The binder covers a compact patch of the target, a putative MerR family transcription regulator. MerR proteins are typically DNA-binding regulators, and the sequence here may be a single domain. The patch combines helical residues (Arg20, Trp21, Thr29, Trp33, Tyr59, Glu60, Ala61, Lys62) with loop residues (Asn22 to Val25, Lys38, Gly39, Asn63 to Ile65, Ala67). It therefore offers aromatic surface, exposed backbone and charges of both signs.

Target sequence: MALPAQKQSAYLTPQELVQRWNGAVTTGTLANWRNQGKGPAYTKFGSRVRYKLESVEAYEAKNMIGANDNDER

The binder is a nanobody, numbered sequentially along its chain rather than by an antibody scheme.

Starting binder sequence: QVQLVESGGGLVRTGGSLRLSCAASGSISRILFAKWYRQAPGLQREWIATIDPIGDVDYASSVEGRFTGSRENEETVYLYLNNLEPEDTAVYYCEVLIYKTYRTYWGQGTQVTVSS

Folding the sequences together gives this model.
Amino acid sequence: MALPAQKQSAYLTPQELVQRWNGAVTTGTLANWRNQGKGPAYTKFGSRVRYKLESVEAYEAKNMIGANDNDER
Amino acid sequence: QVQLVESGGGLVRTGGSLRLSCAASGSISRILFAKWYRQAPGLQREWIATIDPIGDVDYASSVEGRFTGSRENEETVYLYLNNLEPEDTAVYYCEVLIYKTYRTYWGQGTQVTVSS
């Protein structure tokens, strides 16, 4: 079986990031953040923006110190 | 299991203030985003504010300058309601996106009533 068609080597579009965050922000908010130097790190391919999943996860963990259930409790 | 507790509503006079609280609890309960909404009887639910993971807040224009959202810590956010007016009367809801589940949870709502 081929890899799942939607798997893009752990990159997300702005729309996919909005979906990951269940609509907590909009693509417009993400664009504003990029202009302000805020939010997850991103890469551009031409005019298209992509977020590396690793960078999204780093943003999510920013200011997160030892989420209690990281442990094997 | 994540449990969400809202509090802080009540009856206040025009010009009064309240602090609404939204706290997530459970064995893993870190809020990535918190959003505040309100709904007056017979009206559509209105987005009020979004608090992001680092504590920055975006506001709806209808409440800008009067309401202040804040993050107390990873599990608790507040909404400070100042200079309240009768048209602010509504049930206020928080919706939170939780880190590990990436699922959205809603509170049951807390009533705010502003009298003249």
């Amino acid at each position: 079986m081929a890899l799942p068609a939607q798997k893009q080597s752990a990159y997300l579009t702005p729309q996919e990031l909005v979906q990951r965050w269940n609509g907590a922000v909009t693509t417009g908010t993400l664009a504003n953040w990029r202009n302000q130097g805020k939010g997850p790190a991103y890469t551009k391919f031409g005019s298209r923006v992509r977020y590396k999943l690793e960078s999204v996860e780093a943003y999510e963990a920013k200011n997160m110190i030892g989420a209690n259930d990281n442990d094997e409790r | 299991q994540v449990q969400l507790v809202e509090s802080g509503g009540g009856l206040v006079r025009t010009g009064g203030s309240l602090r609404l609280s939204c706290a997530a609890s459970g064995s893993i309960s870190r809020i990535l985003f918190a959003k505040w909404y309100r709904q007056a009887p017979g009206l559509q639910r209105e987005w009020i504010a979004t608090i992001d993971p680092i504590g920055d807040v975006d506001y709806a224009s209808s409440v800008e300058g009067r309401f202040t959202g804040s993050r107390e810590n990873e599990e608790t956010v507040y909404l400070y309601l100042n200079n309240l007016e009768p048209e602010d009367t509504a049930v206020y809801y928080c919706e939170v996106l939780i880190y590990k589940t990436y699922r959205t949870y809603w509170g049951q709502g807390t009533q705010v009533t502003v009298s003249s």

In the starting model, the binder's Phe33, in CDR1, packs against Trp21, Ala24, Val25 and Trp33 of the target. Nearby, Leu32 lies on Glu60, and the Lys35 side chain hydrogen-bonds to the backbone of Gly23. CDR2 contributes Asp52, Pro53 and Asp56, while CDR3 contributes Leu97, Tyr99, Tyr102 and Thr104. Every structure and every verdict on binding below is computed; no laboratory affinity measurement supports them.

## Asp56 to tyrosine, Arg103 to lysine

This variant carries tyrosine in place of Asp56 in CDR2 and lysine in place of Arg103 in CDR3. Asp56 forms a salt bridge with the target's Lys38; Arg103 makes no steady contact. Due to the two edits together, the interaction is predicted to be reinforced, and both are carried into the parent sequence. Tyr56 now packs on Lys38, and Lys103 still touches nothing steadily. Elsewhere, Asp52 gains a hydrogen bond to Tyr59 and Tyr102 reaches Trp21, while Lys35 loses its bond to the Gly23 backbone. A tyrosine ring can rest against the long carbon chain of a lysine, which may make up for the lost charge pair, but the edits are not separated here.

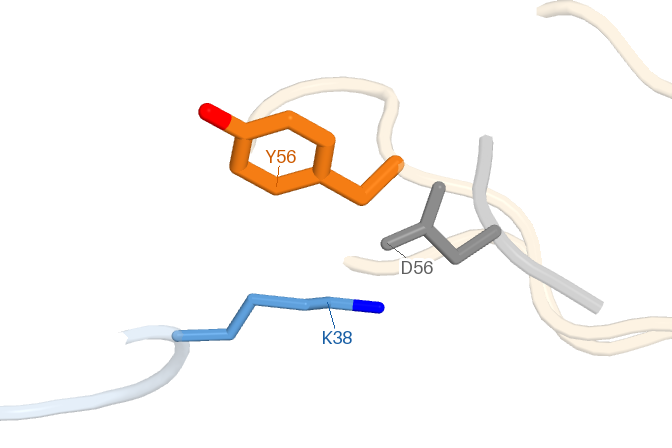
Tyrosine in place of Asp56, with the old side chain in gray, the new one in orange and the target's Lys38 in blue. Only one of the repeated predictions is pictured each time, with dashes for its possible hydrogen bonds; the discussion ignores those that don't recur across predictions.

## Ile54 to glutamate

The next edit is glutamate in place of Ile54, in CDR2, where the isoleucine packs on the target's Lys62. Assuming the binder acquires this edit, the complex is predicted to be more stable, and Glu54 joins the parent sequence. The new side chain packs on Tyr59 and Lys62 and forms a salt bridge with Lys62, while its backbone hydrogen-bonds to Asn63. Lys35 gives up its packing on Ala24. The likely reason is charge: a negative side chain suits a lysine better than a greasy one does.

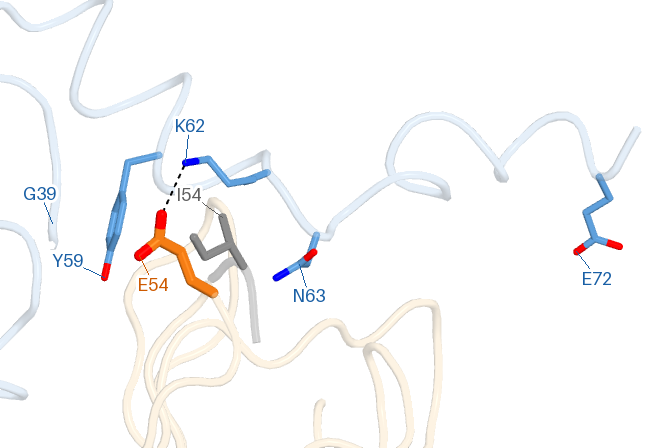
Glutamate in place of Ile54, shown with Gly39, Tyr59, Lys62, Asn63 and Glu72 of the target.

## Phe33 to methionine

Here methionine stands in place of Phe33, the CDR1 residue that packs among Trp21, Ala24, Val25 and Trp33. Think of this edit as a large predicted downgrade to binding; the parent sequence stays as it is. Met33 still reaches Trp21, Val25 and Trp33 but loses Ala24, and Glu54 loses its backbone bond to Asn63. Asp52 and Leu97 pick up packing on Tyr59 and Ala24 respectively, evidently without compensating. Methionine is hydrophobic but not aromatic, so the loss probably reflects the missing flat ring between two tryptophans.

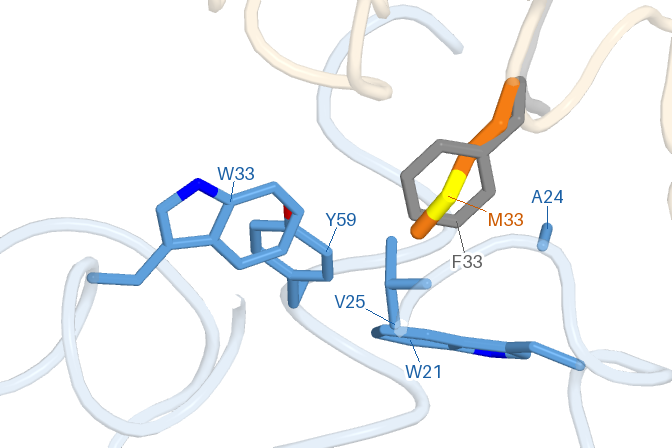
Methionine in place of Phe33, shown with Trp21, Ala24, Val25, Trp33 and Tyr59 of the target.

## Tyr102 to phenylalanine

This variant has phenylalanine in place of Tyr102 in CDR3. The tyrosine hydrogen-bonds to Arg20 and Glu60 and packs on both, as well as on Trp21. Set against the parent sequence, the variant is a predicted regression, plain but not drastic, and the edit is dropped. Phe102 keeps all the packing and loses both hydrogen bonds; Pro53 also loses a backbone bond to Asn63. Because the edit removes only a hydroxyl group, that group probably earns its place beside these two charged residues.

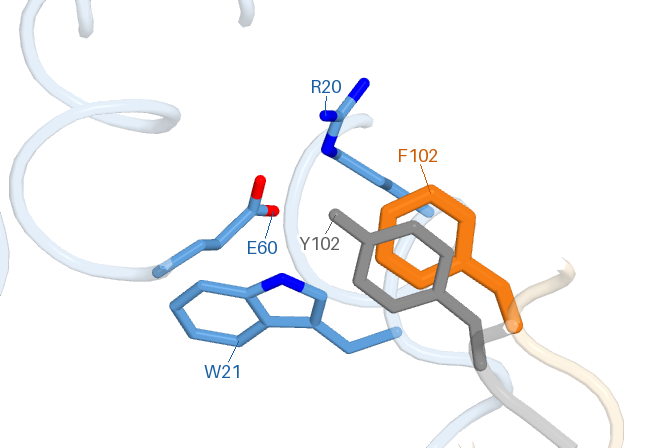
Phenylalanine in place of Tyr102, shown with Arg20, Trp21 and Glu60 of the target.

## Phe33 to tyrosine, Tyr99 to lysine

Two edits come together: tyrosine in place of Phe33, and lysine in place of Tyr99 in CDR3. Phe33 sits among the two tryptophans, Ala24 and Val25, while Tyr99 packs on Glu60, Ala61 and Met64. The variant's affinity for the target is estimated to be far lower than that of the parent sequence, which remains unchanged. The model cannot place the altered binder reliably, so there are no new contacts to interpret. Tyr33 would bring a polar hydroxyl into a largely hydrophobic pocket, and Lys99 would give up an aromatic ring; either could hurt, and the pair does not say which does.

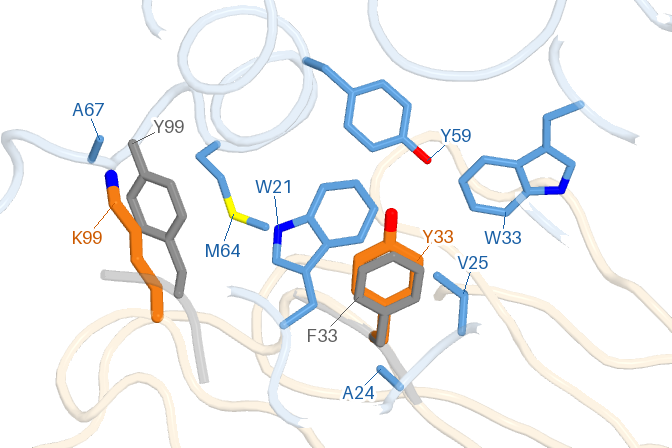
Tyrosine in place of Phe33 and lysine in place of Tyr99, laid onto the earlier design's pose, with Trp21, Ala24, Val25, Trp33, Tyr59, Met64 and Ala67 of the target.

## Leu32 to tyrosine

The edit is tyrosine in place of Leu32, the CDR1 neighbor of Phe33, which packs on Glu60. If the binder takes on this edit, its engagement with the target is expected to be severely impaired, so Leu32 stays. No trustworthy placement emerges for Tyr32. One plausible reason is size: tyrosine is much bulkier than leucine and may not fit the same space.

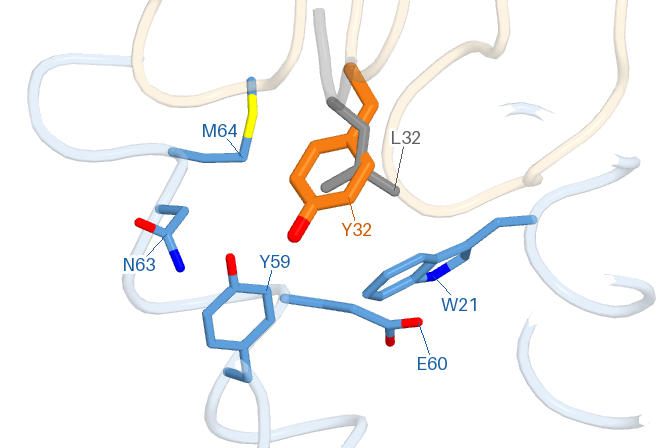
Tyrosine in place of Leu32, shown with Trp21, Tyr59, Glu60, Asn63 and Met64 of the target.

## Pro53 to methionine

Methionine now replaces Pro53 in CDR2. The proline packs on Tyr59, and its backbone hydrogen-bonds to Asn63. Due to this edit, the interaction is predicted to be badly undermined, and the parent sequence keeps its proline. Met53 touches more of the target, packing on Trp21, Tyr59 and Glu60, but its backbone bond to Asn63 is gone. So are Glu54's backbone bond to Asn63, its packing on Lys62, and the Lys35 bond to the Ala24 backbone; Thr104 gains packing on Asn22. Methionine is longer and more flexible than proline, which may unsettle the loop.

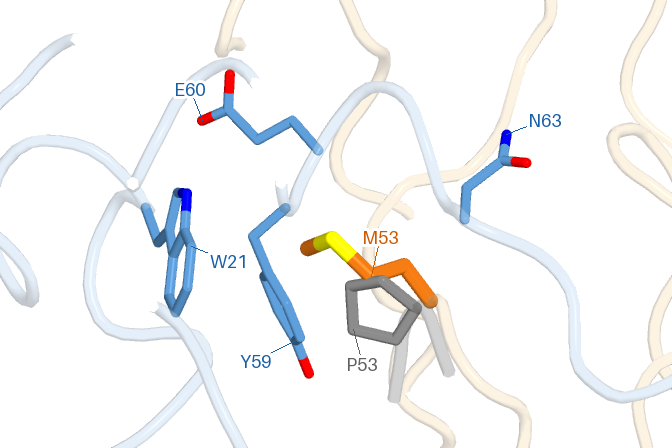
Methionine in place of Pro53, shown with Trp21, Tyr59, Glu60 and Asn63 of the target.

## Pro53 to valine, Tyr102 to asparagine

This variant pairs valine in place of Pro53 with asparagine in place of Tyr102. The proline makes its contacts with Tyr59 and Asn63; the tyrosine packs on Arg20, Trp21 and Glu60 and hydrogen-bonds to the first and last of these. Assuming the binder acquires both edits, the complex is predicted to be far less stable, and neither is kept. Val53 preserves the proline's listed contacts, whereas Asn102 only grazes Arg20 and Asn22, and Thr104 loses its bond to Asn22. The visible damage lies around position 102, where a small polar side chain cannot replace an aromatic ring, though valine's share remains unknown.

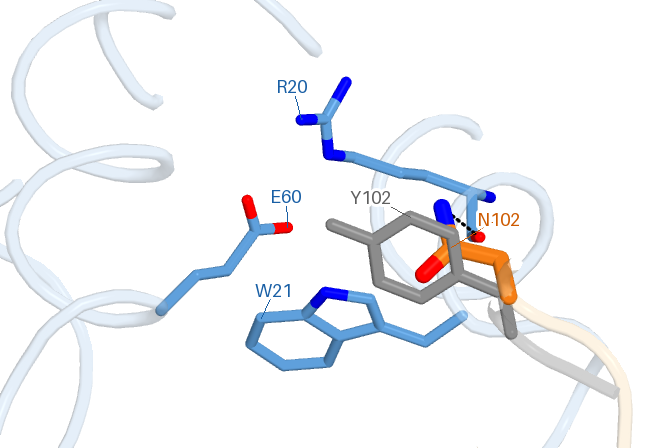
Asparagine in place of Tyr102, shown with Arg20, Trp21 and Glu60 of the target.

## Phe33 to methionine, Tyr99 to phenylalanine

Methionine in place of Phe33 returns, this time with phenylalanine in place of Tyr99. The old residues cover the tryptophan pocket and the Glu60, Ala61 and Met64 surface. Think of this pair as a large predicted downgrade to binding; the parent sequence stands. Neither new side chain can be positioned with confidence. Methionine at 33 is already costly by itself, so the result says little about phenylalanine at 99.

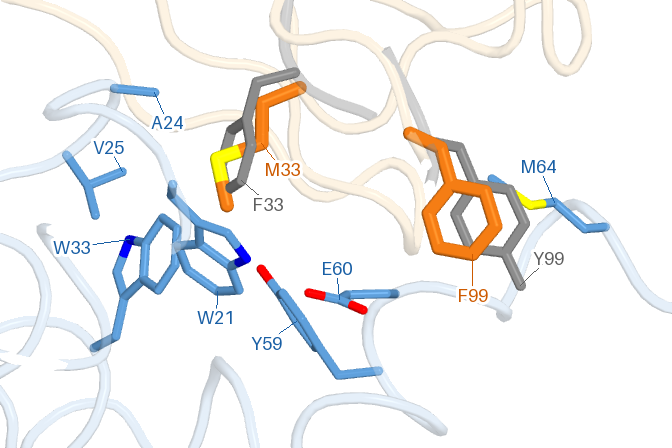
Methionine in place of Phe33 and phenylalanine in place of Tyr99, shown with Trp21, Ala24, Val25, Trp33, Tyr59, Glu60 and Met64 of the target.

## Ile31 to aspartate, Gly55 to serine

The edits are aspartate in place of Ile31 in CDR1 and serine in place of Gly55 in CDR2. Both old residues sit at the edge of the interface, Ile31 brushing Met64 and Gly55 brushing Asn63. Set against the parent sequence, the variant is a steep predicted regression, and both edits are discarded. The binding pose is no longer dependable. Such light contacts do not explain so large a loss, although a charge near Met64 may be unwelcome.

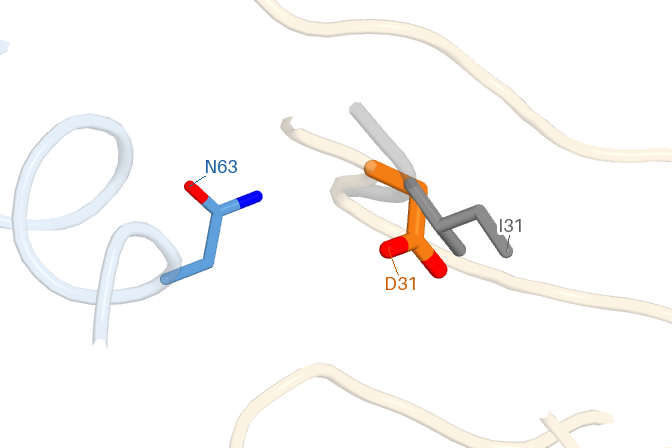
Aspartate in place of Ile31, shown with Asn63 of the target.

## Leu32 to asparagine, Tyr99 to methionine

Asparagine takes the place of Leu32 and methionine that of Tyr99. Both old residues pack on Glu60, and Tyr99 also covers Ala61 and Met64. The variant's affinity for the target is estimated to be far lower than that of the parent sequence, which is retained. The model gives no reliable position for either replacement. The pair swaps a hydrophobic side chain for a polar one and removes an aromatic ring, but the two effects cannot be told apart.

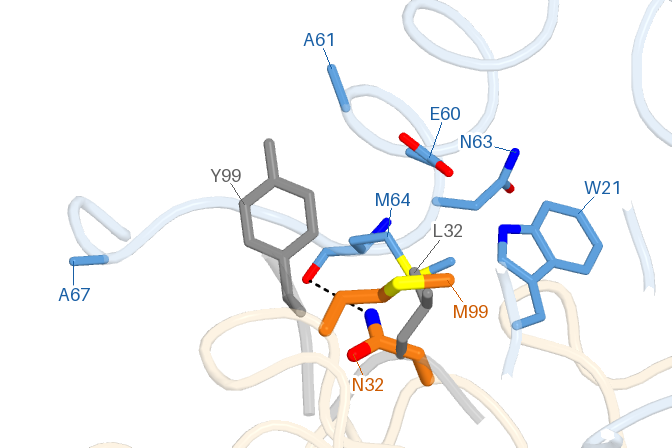
Methionine in place of Tyr99 and asparagine in place of Leu32, shown with Trp21, Glu60, Ala61, Asn63, Met64 and Ala67 of the target.

## Leu97 to isoleucine, Thr104 to serine

Two conservative CDR3 edits are paired: isoleucine in place of Leu97, which packs on Trp21, and serine in place of Thr104, which hydrogen-bonds to Asn22. If the binder takes on both, its engagement with the target is predicted to be enhanced, and both enter the parent sequence. Their own contacts become lighter: Ile97 skims Trp21, Asn22 and Ala24, and Ser104 skims Asn22. Meanwhile Lys35 packs on Ala24, Asp52 packs on Tyr59, and the Tyr102 backbone bonds to Asn22. Slimmer contacts here may let neighbors settle closer, but the gain cannot be assigned to either edit.

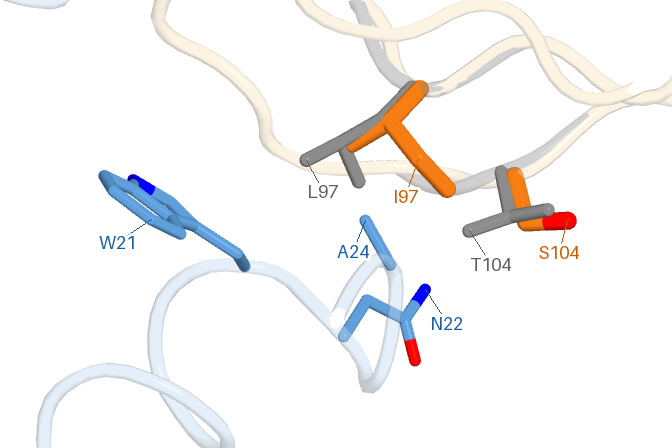
Isoleucine in place of Leu97 and serine in place of Thr104, shown with Trp21, Asn22 and Ala24 of the target.

## Leu32 to aspartate, Tyr56 to aspartate

Aspartate now replaces both Leu32, which packs on Glu60, and Tyr56, which packs on Lys38. The second edit restores the starting residue at position 56. Due to the pair, the interaction is predicted to be heavily undermined, and the parent sequence is unchanged. Neither aspartate gets a credible placement. At position 32 a negative charge would face the like charge of Glu60, a probable source of trouble, though the share due to position 56 stays open.

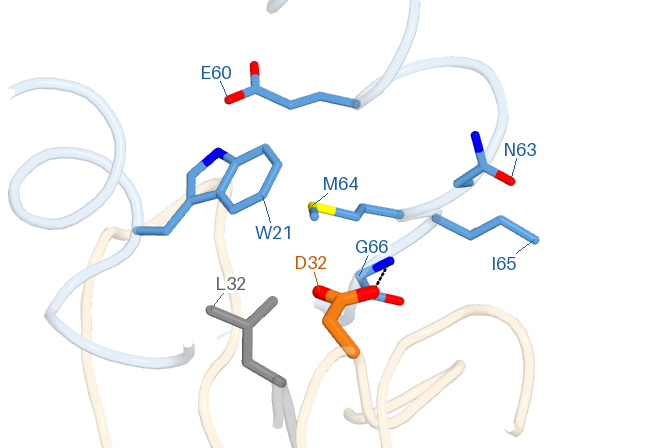
Aspartate in place of Leu32, shown with Trp21, Glu60, Asn63, Met64, Ile65 and Gly66 of the target.

## Ile31 to alanine, Tyr102 to serine

Alanine replaces Ile31, which only grazes Met64, and serine replaces Tyr102, which packs on Arg20, Trp21 and Glu60, hydrogen-bonds to Arg20 and Glu60, and bonds to Asn22 through its backbone. Assuming the binder acquires both edits, the complex is predicted to be far less stable; neither is adopted. Ala31 keeps the same faint touch. Ser102 retains packing on Trp21 and the backbone bond to Asn22, and its side chain bonds to the Arg20 backbone, but every contact with Glu60 is gone. Leu32 and Ile97 gain packing on Trp21 and Ala24. Serine is probably too small to do the tyrosine's work, though alanine's part is not isolated.

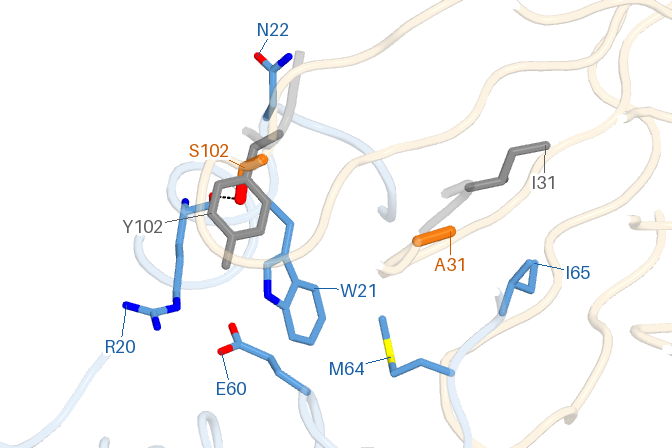
Serine in place of Tyr102 and alanine in place of Ile31, shown with Arg20, Trp21, Asn22, Glu60, Met64 and Ile65 of the target.

## Asp52 to asparagine, Pro53 to glycine

Both edits fall in CDR2: asparagine in place of Asp52, which packs on Trp33 and Tyr59 and hydrogen-bonds to Tyr59, and glycine in place of Pro53, which packs on Tyr59 and Glu60 with a backbone bond to Asn63. Think of this pair as a large predicted downgrade to binding; the parent sequence holds. Asn52 keeps the hydrogen bond but loses the packing, and Gly53 merely brushes Asn63 and Ile65. Glu54 and Glu74 also lose packing on Lys62 and Met64, while Leu32 gains Trp21. Glycine has no side chain to pack and is very flexible, a likely but unseparated contributor.

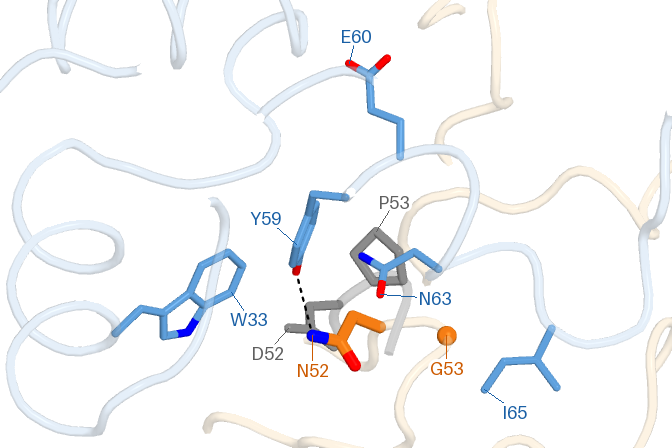
Asparagine in place of Asp52 and glycine in place of Pro53, shown with Trp33, Tyr59, Glu60, Asn63 and Ile65 of the target.

## Leu32 to tyrosine, in the updated parent

Tyrosine in place of Leu32 is tried again, now alongside Ile97 and Ser104. The leucine still packs on Glu60. Set against the parent sequence, the variant is a severe predicted regression, and leucine remains. Once more, the model fails to settle on a believable position for Tyr32. The lighter side chains in CDR3 evidently do not make room for it, which is consistent with a size problem.

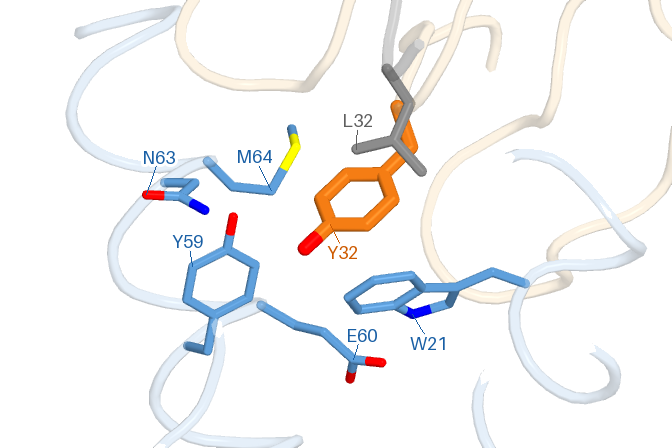
Tyrosine in place of Leu32 in the updated parent, shown with Trp21, Tyr59, Glu60, Asn63 and Met64 of the target.

## The best design and what the target wants

The overall best is the parent sequence reached with Ile97 and Ser104, which also carries Glu54, Tyr56 and Lys103. It is predicted to bind far better than the starting binder, and its modelled interface is confident.

Final binder sequence: QVQLVESGGGLVRTGGSLRLSCAASGSISRILFAKWYRQAPGLQREWIATIDPEGYVDYASSVEGRFTGSRENEETVYLYLNNLEPEDTAVYYCEVIIYKTYKSYWGQGTQVTVSS

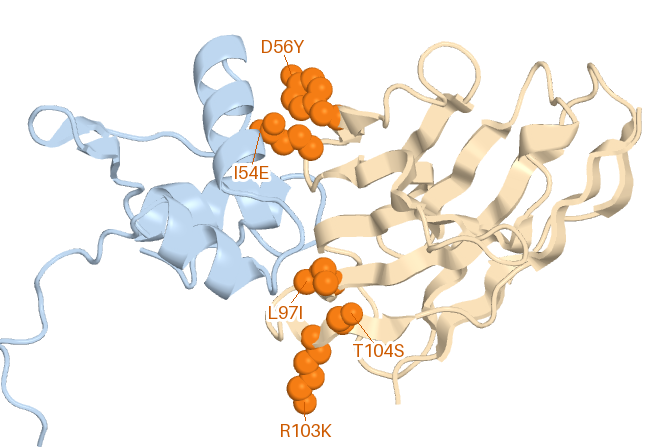
The whole final complex, with the target in pale blue, the binder in pale orange and the side chains that differ from the start as orange spheres.

The predictions favor an aromatic, hydrophobic residue at position 33, set among Trp21, Ala24, Val25 and Trp33. Methionine alone is costly there, and tyrosine fails in company with another edit. Position 32 favors leucine: tyrosine fails alone in two backgrounds, and asparagine and aspartate fail within pairs.

At position 102 the target wants a ring and a hydroxyl together, to serve Arg20, Trp21 and Glu60. Phenylalanine costs something by itself, and the pairs containing asparagine or serine cost far more. Tyr99 looks worth keeping over Glu60, Ala61 and Met64, but it is only ever changed alongside another residue, so that advice is tentative.

In CDR2, proline at 53 is favored; methionine fails alone, and valine and glycine fail in pairs. Glutamate at 54 is the clearest gain, placing negative charge near Lys62. Tyrosine at 56 suits Lys38 in the predictions, though its benefit is never isolated. Asp52 is best left alone, with the same caution.

Ile97 and Ser104 are favored as a pair, with no way to rank them. The broader pattern is to avoid bulk or polarity at 32, lost aromaticity at 33, small side chains at 102 and replacements for the proline at 53. Even light-contact positions such as 31 and 55 deserve care, since editing them together is predicted to be costly for reasons the contacts do not reveal.